# Substitution by substitution: a minibinder for a MaoC-like protein

The target was a MaoC-like domain-containing protein from Chloroflexota: MPVISKEIKQKNLNAYAKASGDDNPLHLDPEFAAKTQFGGIIAHGMLTLAFVSEMMAAAHGRDWLESGGLRVRFKGAAYVGDRVDVWGNLAKEDGLSRNYSVGVRNSTSGQELITGTAGLDIKQG

The starting design was a 65-residue minibinder: FDFKLGEEYEITLKDASADDDLSAVTFYFRPLDDSQSGPAYLVAVREDGTEAASAEATIRNLDDQ

This is the structural model for those sequences.
């Protein structure tokens, strides 16, 4: 699988909020975030999930976007300054169907952020 | 909209429009409403901000039955 590794930066969360419309102060306002169970600003869960789609599209191009599916569980958070790594391994191949074990790991904290599966159908052409 | 920790979600993609080369793009999800389940788009943008791809996404919270 392609290697995807990202540093979480406030400027990227600000841009993601504008692009996605998810302006939850948990991702944007340090004073608000400090009062939550997280104690500080964390990345959007959808932003880290989009990194999995980045990996799958790098590996499979349009086929990912045309037939891709994810089944995932969110398990942790990434703080500003953390580095996260996307991982994926082919788990099942059946005809044109491919199924991967995938996830996002916070390499700063050692915590899994996302675990699950990604499936798609390869187009014969 | 943001995911709940410990809960499981299913996302399915269809009806894509995409360039042949998606190697230098950033992806984001654009929900159509504030719910944790429902229609959205997965969008890829180039470094100059132009759209390289989009797909319809359906997001389901599998624990919210």
């Amino acid at each position: 699988m392609p290697v995807i590794s990202k540093e979480i930066k406030q400027k990227n969360l600000n841009a993601y909020a504008k692009a996605s419309g998810d302006d939850n102060p948990l991702h944007l306002d340090p004073e608000f975030a400090a009062k939550t169970q997280f104690g500080g600003i964390i990345a959007h869960g959808m932003l880290t999930l989009a990194f999995v789609s980045e990996m799958m599209a790098a590996a499979h191009g349009r086929d990912w976007l045309e037939s891709g599916g994810l089944r995932v569980r969110f398990k942790g958070a990434a703080y500003v300054g953390d580095r996260v790594d996307v991982w994926g391994n082919l788990a099942k191949e059946d005809g044109l169907s491919r199924n991967y074990s995938v996830g996002v790991r916070n390499s700063t904290s050692g915590q899994e952020l996302i675990t699950g599966t990604a499936g798609l159908d390869i187009k014969q052409g | 909209f943001d995911f709940k920790l410990g809960e499981e979600y299913e996302i399915t993609l269809k009806d894509a429009s995409a360039d042949d080369d998606l190697s230098a793009v950033t992806f984001y999800f654009r929900p159509l409403d504030d719910s944790q389940s429902g229609p959205a788009y997965l969008v890829a943008v180039r470094e100059d901000g132009t759209e390289a791809a989009s797909a319809e996404a359906t997001i389901r919270n599998l624990d919210d039955q």

The binder's first strand paired with an exposed edge of the target running from Gly68 to Phe74. Beside that edge lay a largely hydrophobic helical surface, including Met46, Leu49, Ala57 and Leu65, bordered by Arg62, Arg71 and Arg73. Every structure and outcome here was computed, with nothing measured in a lab.

## Step 1: Ile11 to Val, Ala40 to Phe

In the prediction, this pair appeared to boost binding, and it was carried forward. Val11, in the first strand, kept the backbone hydrogen bond to target Leu70 but no longer reached Leu49. In the third strand, Phe40 met target Met46, which alanine had not reached, and binder Gln36 gained a hydrogen bond to target Ser20. The new hydrophobic contact may have helped, but neither substitution was tested alone.

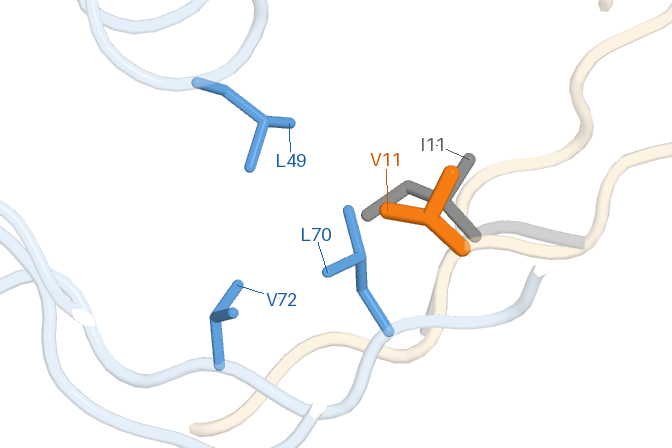
Ile11 to Val beside target Leu49, Leu70 and Val72, with the old side chain gray, the new one orange and target residues blue. Only one of the repeated predictions is pictured each time, with dashes for its possible hydrogen bonds; the text goes by what most predictions agree on, which may be fewer bonds.

## Step 2: Phe3 to Leu, Tyr28 to Arg

With these in place, the binder was predicted to underperform the best design so far. Leu3, in the opening loop, kept phenylalanine's partners and added target Leu49. Arg28, in the second strand, lay against target Tyr16 and Ala19 just as tyrosine had. The contacts did not explain the decline.

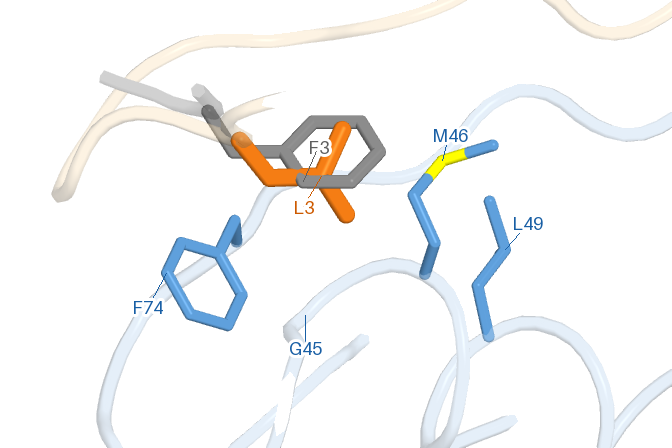
Phe3 to Leu near target Gly45, Met46, Leu49 and Phe74.

## Step 3: Tyr9 to Thr, Pro31 to Asp, Phe40 to Tyr

With this trio present, modelled binding appeared greatly diminished. Thr9 preserved the backbone bond to target Val72, and Asp31, like proline, only grazed target Ser20. Tyr40 lost the contact with target Met46, while binder Ala18 and Leu22 lost packing against target Arg62 and Ala57. The losses were too scattered to blame on one substitution.

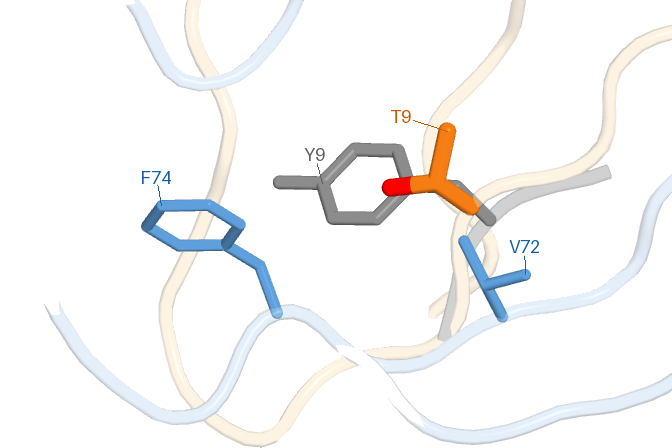
Tyr9 to Thr beside target Val72 and Phe74.

## Step 4: Gly6 to Asp, Phe29 to Met

According to the prediction, these made the binder worse at holding the target. Asp6 retained glycine's backbone bonds and added a salt bridge to target Lys75. In the second strand, Met29 still touched target Met46 but gave up Leu49 and Ala50, suggesting that a broad ring covered this hydrophobic patch better than a flexible chain.

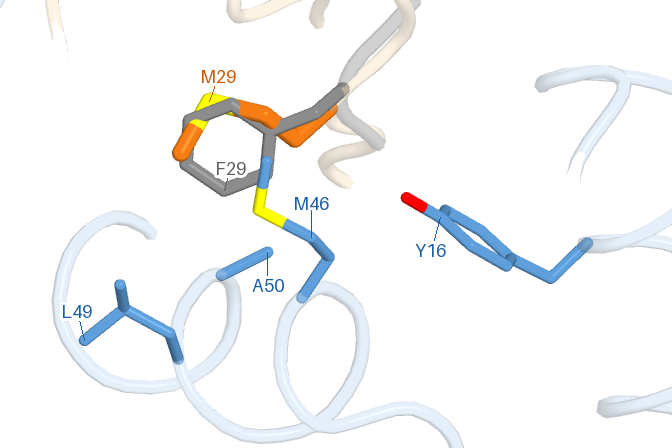
Phe29 to Met with target Tyr16, Met46, Leu49 and Ala50.

## Step 5: Arg30 to Tyr, Ala55 to Ile, Ile59 to Arg

For this variant, expected binding was far weaker than for the best design so far. Tyr30 settled against target Ala19. In the fourth strand, Ile55 and Arg59 kept their predecessors' partners, target Leu65 and Met46, but binder Phe1 lost its hold on target Asp22 and Met46. Placing a charge against methionine may have been costly.

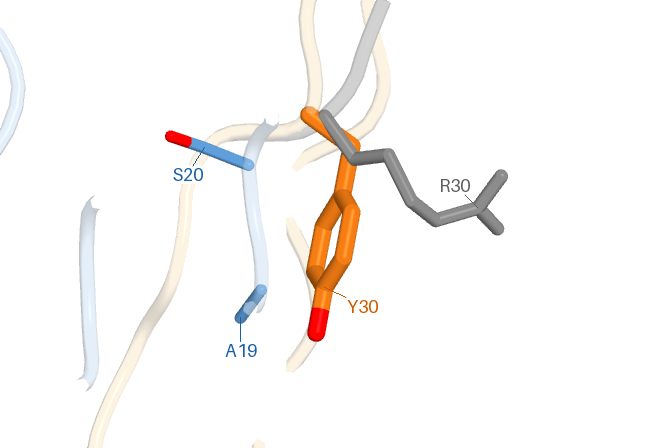
Arg30 to Tyr near target Ala19 and Ser20.

## Step 6: Glu7 to Lys, Glu8 to Gln

The predicted interaction was essentially unaffected, and these first-strand substitutions were not kept. Gln8 lost glutamate's salt bridge to target Arg73. Lys7 gained a backbone bond to target Phe74, and binder Glu10 paired with target Arg71, which may have compensated.

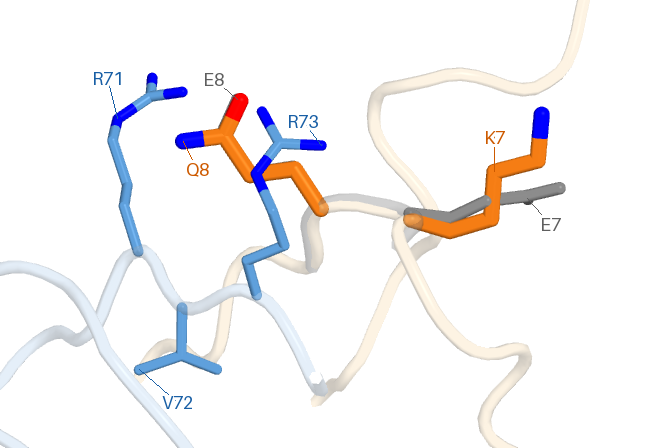
Glu8 to Gln and Glu7 to Lys alongside target Arg71, Val72 and Arg73.

## Step 7: Glu7 to Met, Val11 to Leu

In the model, this pair appeared neutral and was set aside. Met7 also gained the backbone bond to target Phe74, while binder Phe29 lost touch with target Leu49. Leu11 held target Leu70 as valine had, suggesting some tolerance for aliphatic side chains of different sizes.

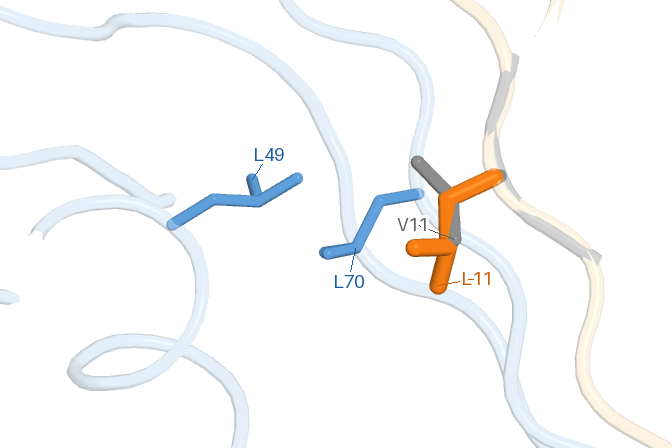
Val11 to Leu near target Leu49 and Leu70.

## Step 8: Ala16 to Val, Val25 to Phe

Carrying these loop substitutions, the binder fell short of the best design so far in the prediction. Val16 stayed against target Leu65 and Glu66, and position 25 still only brushed target Glu54. Between them, binder Asp20 lost its salt bridge to target Arg62, and binder Ala18 and Leu22 also shed contacts. The extra bulk may have shifted the loop.

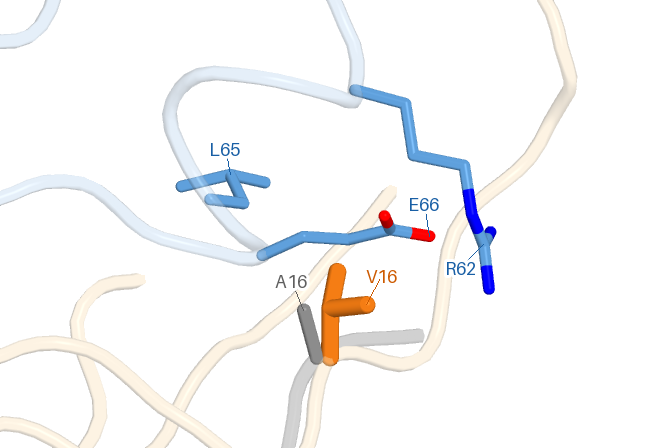
Ala16 to Val with target Arg62, Leu65 and Glu66.

## Step 9: Leu13 to Ile, Phe27 to Ile

In the presence of both isoleucines, computed binding dropped sharply. Ile13, in the first strand, retained leucine's contacts with target Trp64, Leu65 and Gly68. Ile27, in the second, gained target Ala50 and a backbone bond to Glu54 but lost Ala57 and Leu65. It probably lacked the ring's reach across the neighbouring helices.

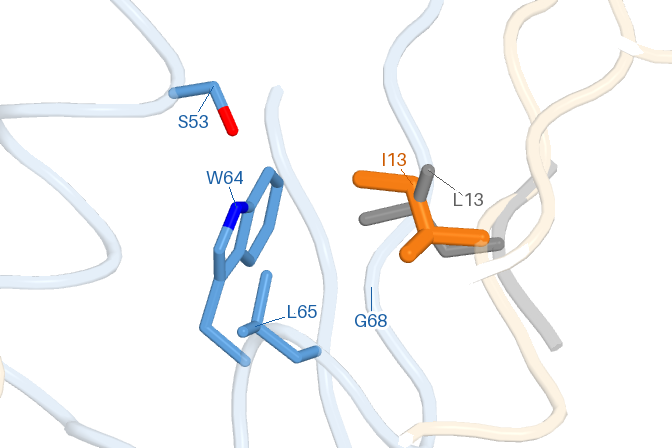
Leu13 to Ile among target Ser53, Trp64, Leu65 and Gly68.

## Step 10: Phe3 to Leu, Glu8 to Asp, Leu13 to Ile

This variant was expected to bind more weakly than the best design so far. All three positions kept their partners, including the salt bridge from position 8 to target Arg73. Elsewhere, binder Gly6 and Gln36 lost hydrogen bonds to target Arg73 and Ser20, so even conservative substitutions may have disturbed the wider fit.

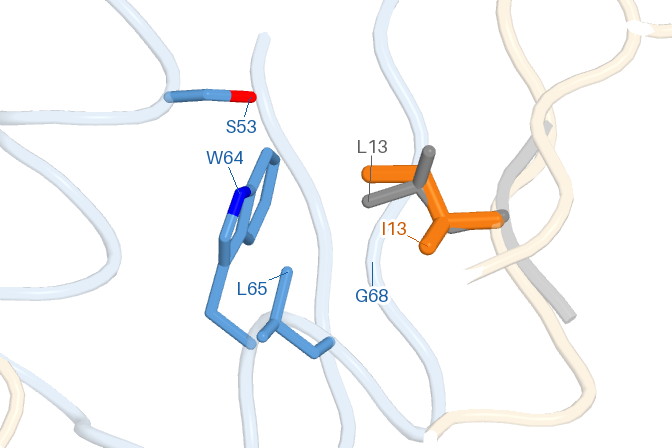
Leu13 to Ile beside target Ser53, Trp64, Leu65 and Gly68.

## Step 11: Leu5 to Phe, Leu22 to Gln

The modelled interaction stayed about the same, and neither loop substitution was kept. Phe5 added target Phe38 and Gly76 to leucine's contacts, whereas polar Gln22 let go of target Ala57, Gly61 and Leu65. A gain in one loop may have offset a loss in the other.

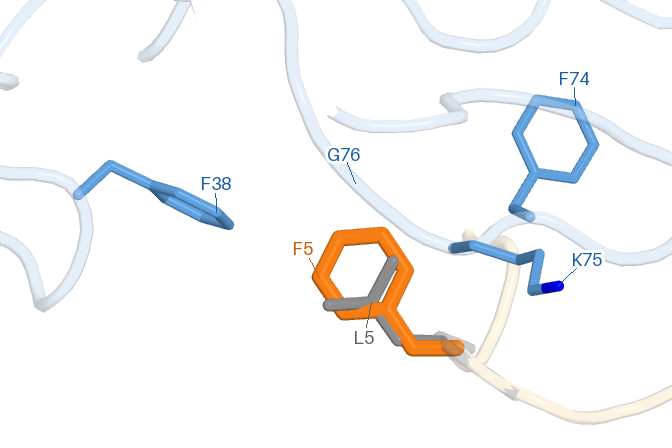
Leu5 to Phe with target Phe38, Phe74, Lys75 and Gly76.

## Step 12: Val25 to Ile, Phe27 to Arg

By the calculation, this pair appeared to compromise binding severely. Ile25 remained at the fringe, near target Glu54. Where Phe27 had covered target Ser53, Glu54, Ala57 and Leu65, arginine merely skimmed Ala50 and formed no salt bridge with Glu54. Losing that aromatic cover was the likelier cause.

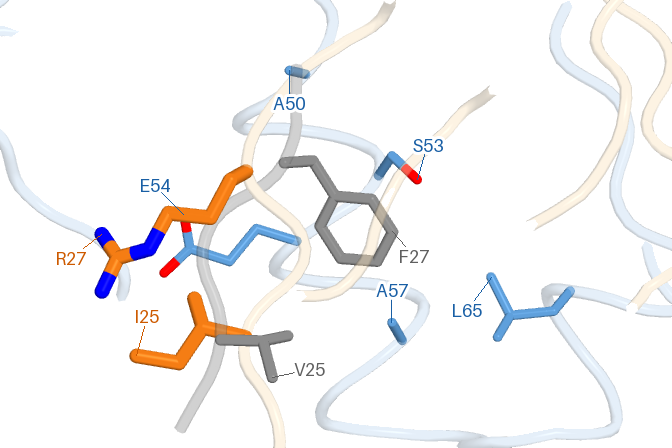
Phe27 to Arg and Val25 to Ile near target Ala50, Ser53, Glu54, Ala57 and Leu65.

## Step 13: Lys14 to Val, Arg30 to Tyr

With these in place, the binder was predicted to trail the best design so far. Val14, in the first strand, lost lysine's faint contact with target Leu65. Tyr30 again met target Ala19, while binder Tyr28 lost it, so the new ring may simply have displaced a neighbour's contact.

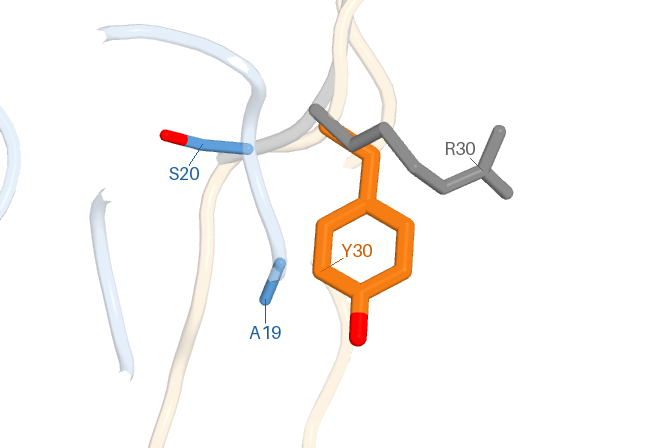
Arg30 to Tyr beside target Ala19 and Ser20.

## Step 14: Ala16 to Ser, Leu22 to Pro, Phe27 to Glu

With this trio, predicted binding appeared diminished. Ser16 kept alanine's contacts, but Pro22 left the target and binder Asp20 lost its salt bridge to target Arg62. Glu27 made hydrogen bonds to target Ser53 and Glu54 while giving up Ala57 and Leu65. The new polar bonds apparently could not repay those losses.

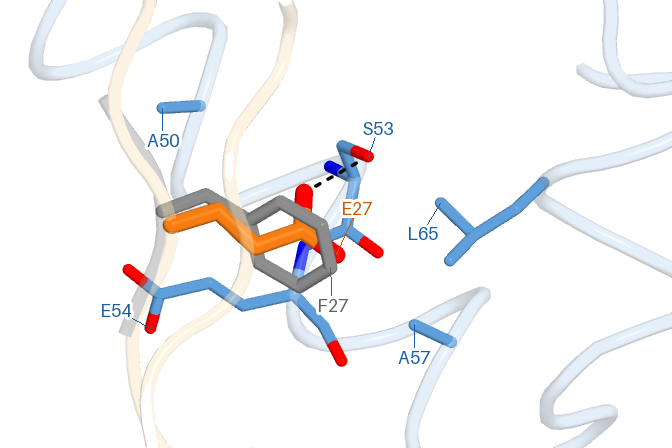
Phe27 to Glu with target Ala50, Ser53, Glu54, Ala57 and Leu65.

## Step 15: Lys4 to Leu, Leu5 to Ile, Phe40 to Ala

According to the model, these left the binder worse at holding the target. Position 4 stayed peripheral, and Ile5 traded target Phe74 for Phe38 and Gly76. With alanine restored at 40, the contact with target Met46 disappeared, as did binder Gln36's contacts. That reversed gains from step 1, though the loop substitutions could also have contributed.

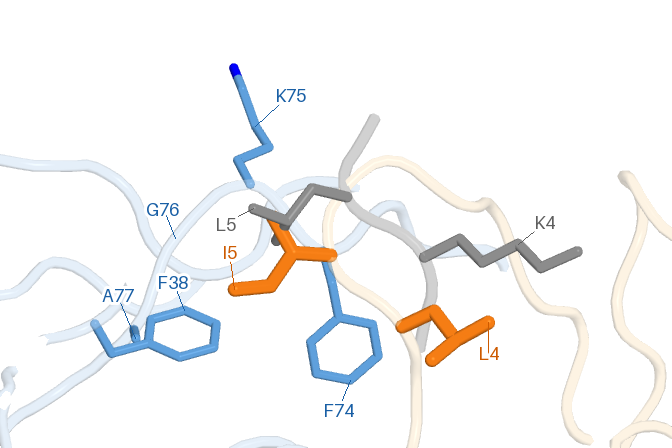
Leu5 to Ile and Lys4 to Leu near target Phe38, Phe74, Lys75, Gly76 and Ala77.

## Step 16: Phe1 to Met, Phe3 to Val, Glu7 to Asp

For this variant, expected binding was stronger, and it became the best design so far. Met1 kept the contacts with target Asp22 and Met46, and Val3 retained target Met46 and Phe74 while losing Gly45. Asp7 gained a backbone bond to target Phe74, although that bond had also appeared in unimproved variants.

Smaller side chains may have let the opening loop settle differently: binder Asp2 bonded to target Asn24, and binder Leu5 reached target Phe38. The gain came even though Asp2 approached the like-charged target Asp22 and binder Phe40 left target Met46.

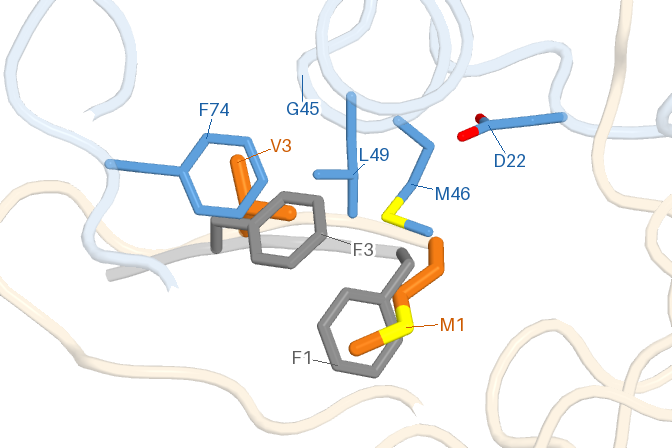
Phe3 to Val and Phe1 to Met with target Asp22, Gly45, Met46, Leu49 and Phe74.

## Step 17: Glu10 to Asp, Leu42 to Arg

The predicted interaction suffered badly relative to the new best design. Asp10 gained a salt bridge to target Arg71, but binder Glu8 lost its own. Leu42, in the third strand, had lightly touched target Ser53 and Leu65, whereas arginine made no lasting contact. These modest changes hardly explained the drop, though a charge may have fitted poorly there.

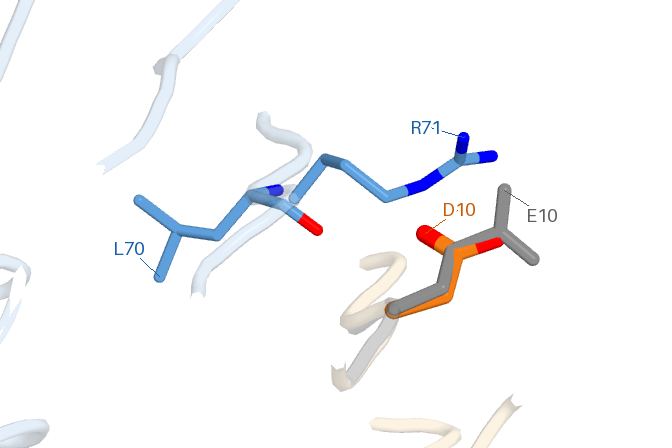
Glu10 to Asp beside target Leu70 and Arg71.

## Step 18: Leu13 to Lys, Ala18 to Lys

In the prediction, the lysines appeared to compromise binding. Lys13 hydrogen-bonded to the target backbone at Trp64 and Gly68, but lost leucine's packing against Trp64 and its backbone pairing with Gly68. Lys18 lost alanine's backbone bond to target Arg62, whose positive charge may have repelled it.

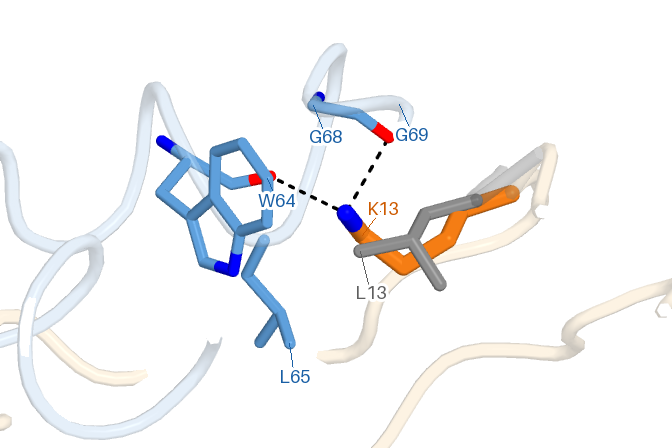
Leu13 to Lys among target Trp64, Leu65, Gly68 and Gly69.

## The final design

The overall best came from step 16 and was predicted to bind far better than the start. It carried Phe1 to Met, Phe3 to Val, Glu7 to Asp, Ile11 to Val and Ala40 to Phe.

Its sequence was: MDVKLGDEYEVTLKDASADDDLSAVTFYFRPLDDSQSGPFYLVAVREDGTEAASAEATIRNLDDQ

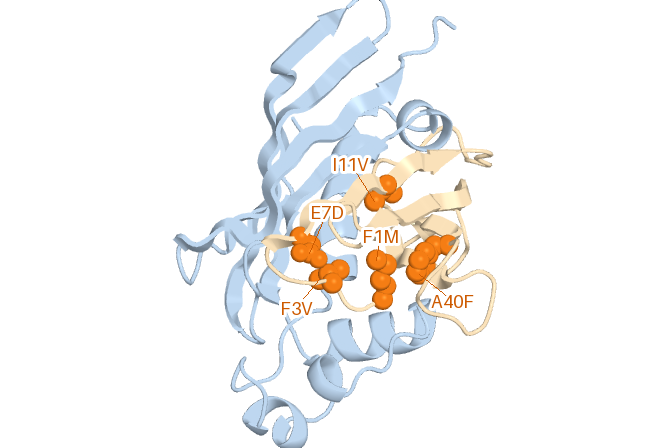
The final complex, with the target pale blue, the binder pale orange and side chains that differ from the start as orange spheres.

## What this target wants from a binder

The predictions favored a strand, binder positions 6 to 13, paired with the target backbone from Gly68 to Phe74. Along it they favored an aliphatic residue at 11, leucine at 13 and an acidic side chain within reach of target Arg71 or Arg73. In the opening loop, Met1, Val3 and Leu5 covered target Met46, Phe74 and Phe38 without needing aromatic rings.

Over the target's helices, the predictions favored phenylalanine at binder positions 27 and 29. Every variant replacing either fared worse, though always alongside other substitutions. They also favored alanines at 16 and 18, in a loop that brought binder Asp20 to target Arg62. Binder Phe40 featured in both improved designs, though its direct contact did not persist.

The choices to avoid, by these predictions, were charges at hydrophobic binder positions 13, 27, 42 and 59, tyrosine at 30 and extra bulk at 16, 18 and 25. A new salt bridge or hydrogen bond was seldom enough when hydrophobic coverage was lost with it.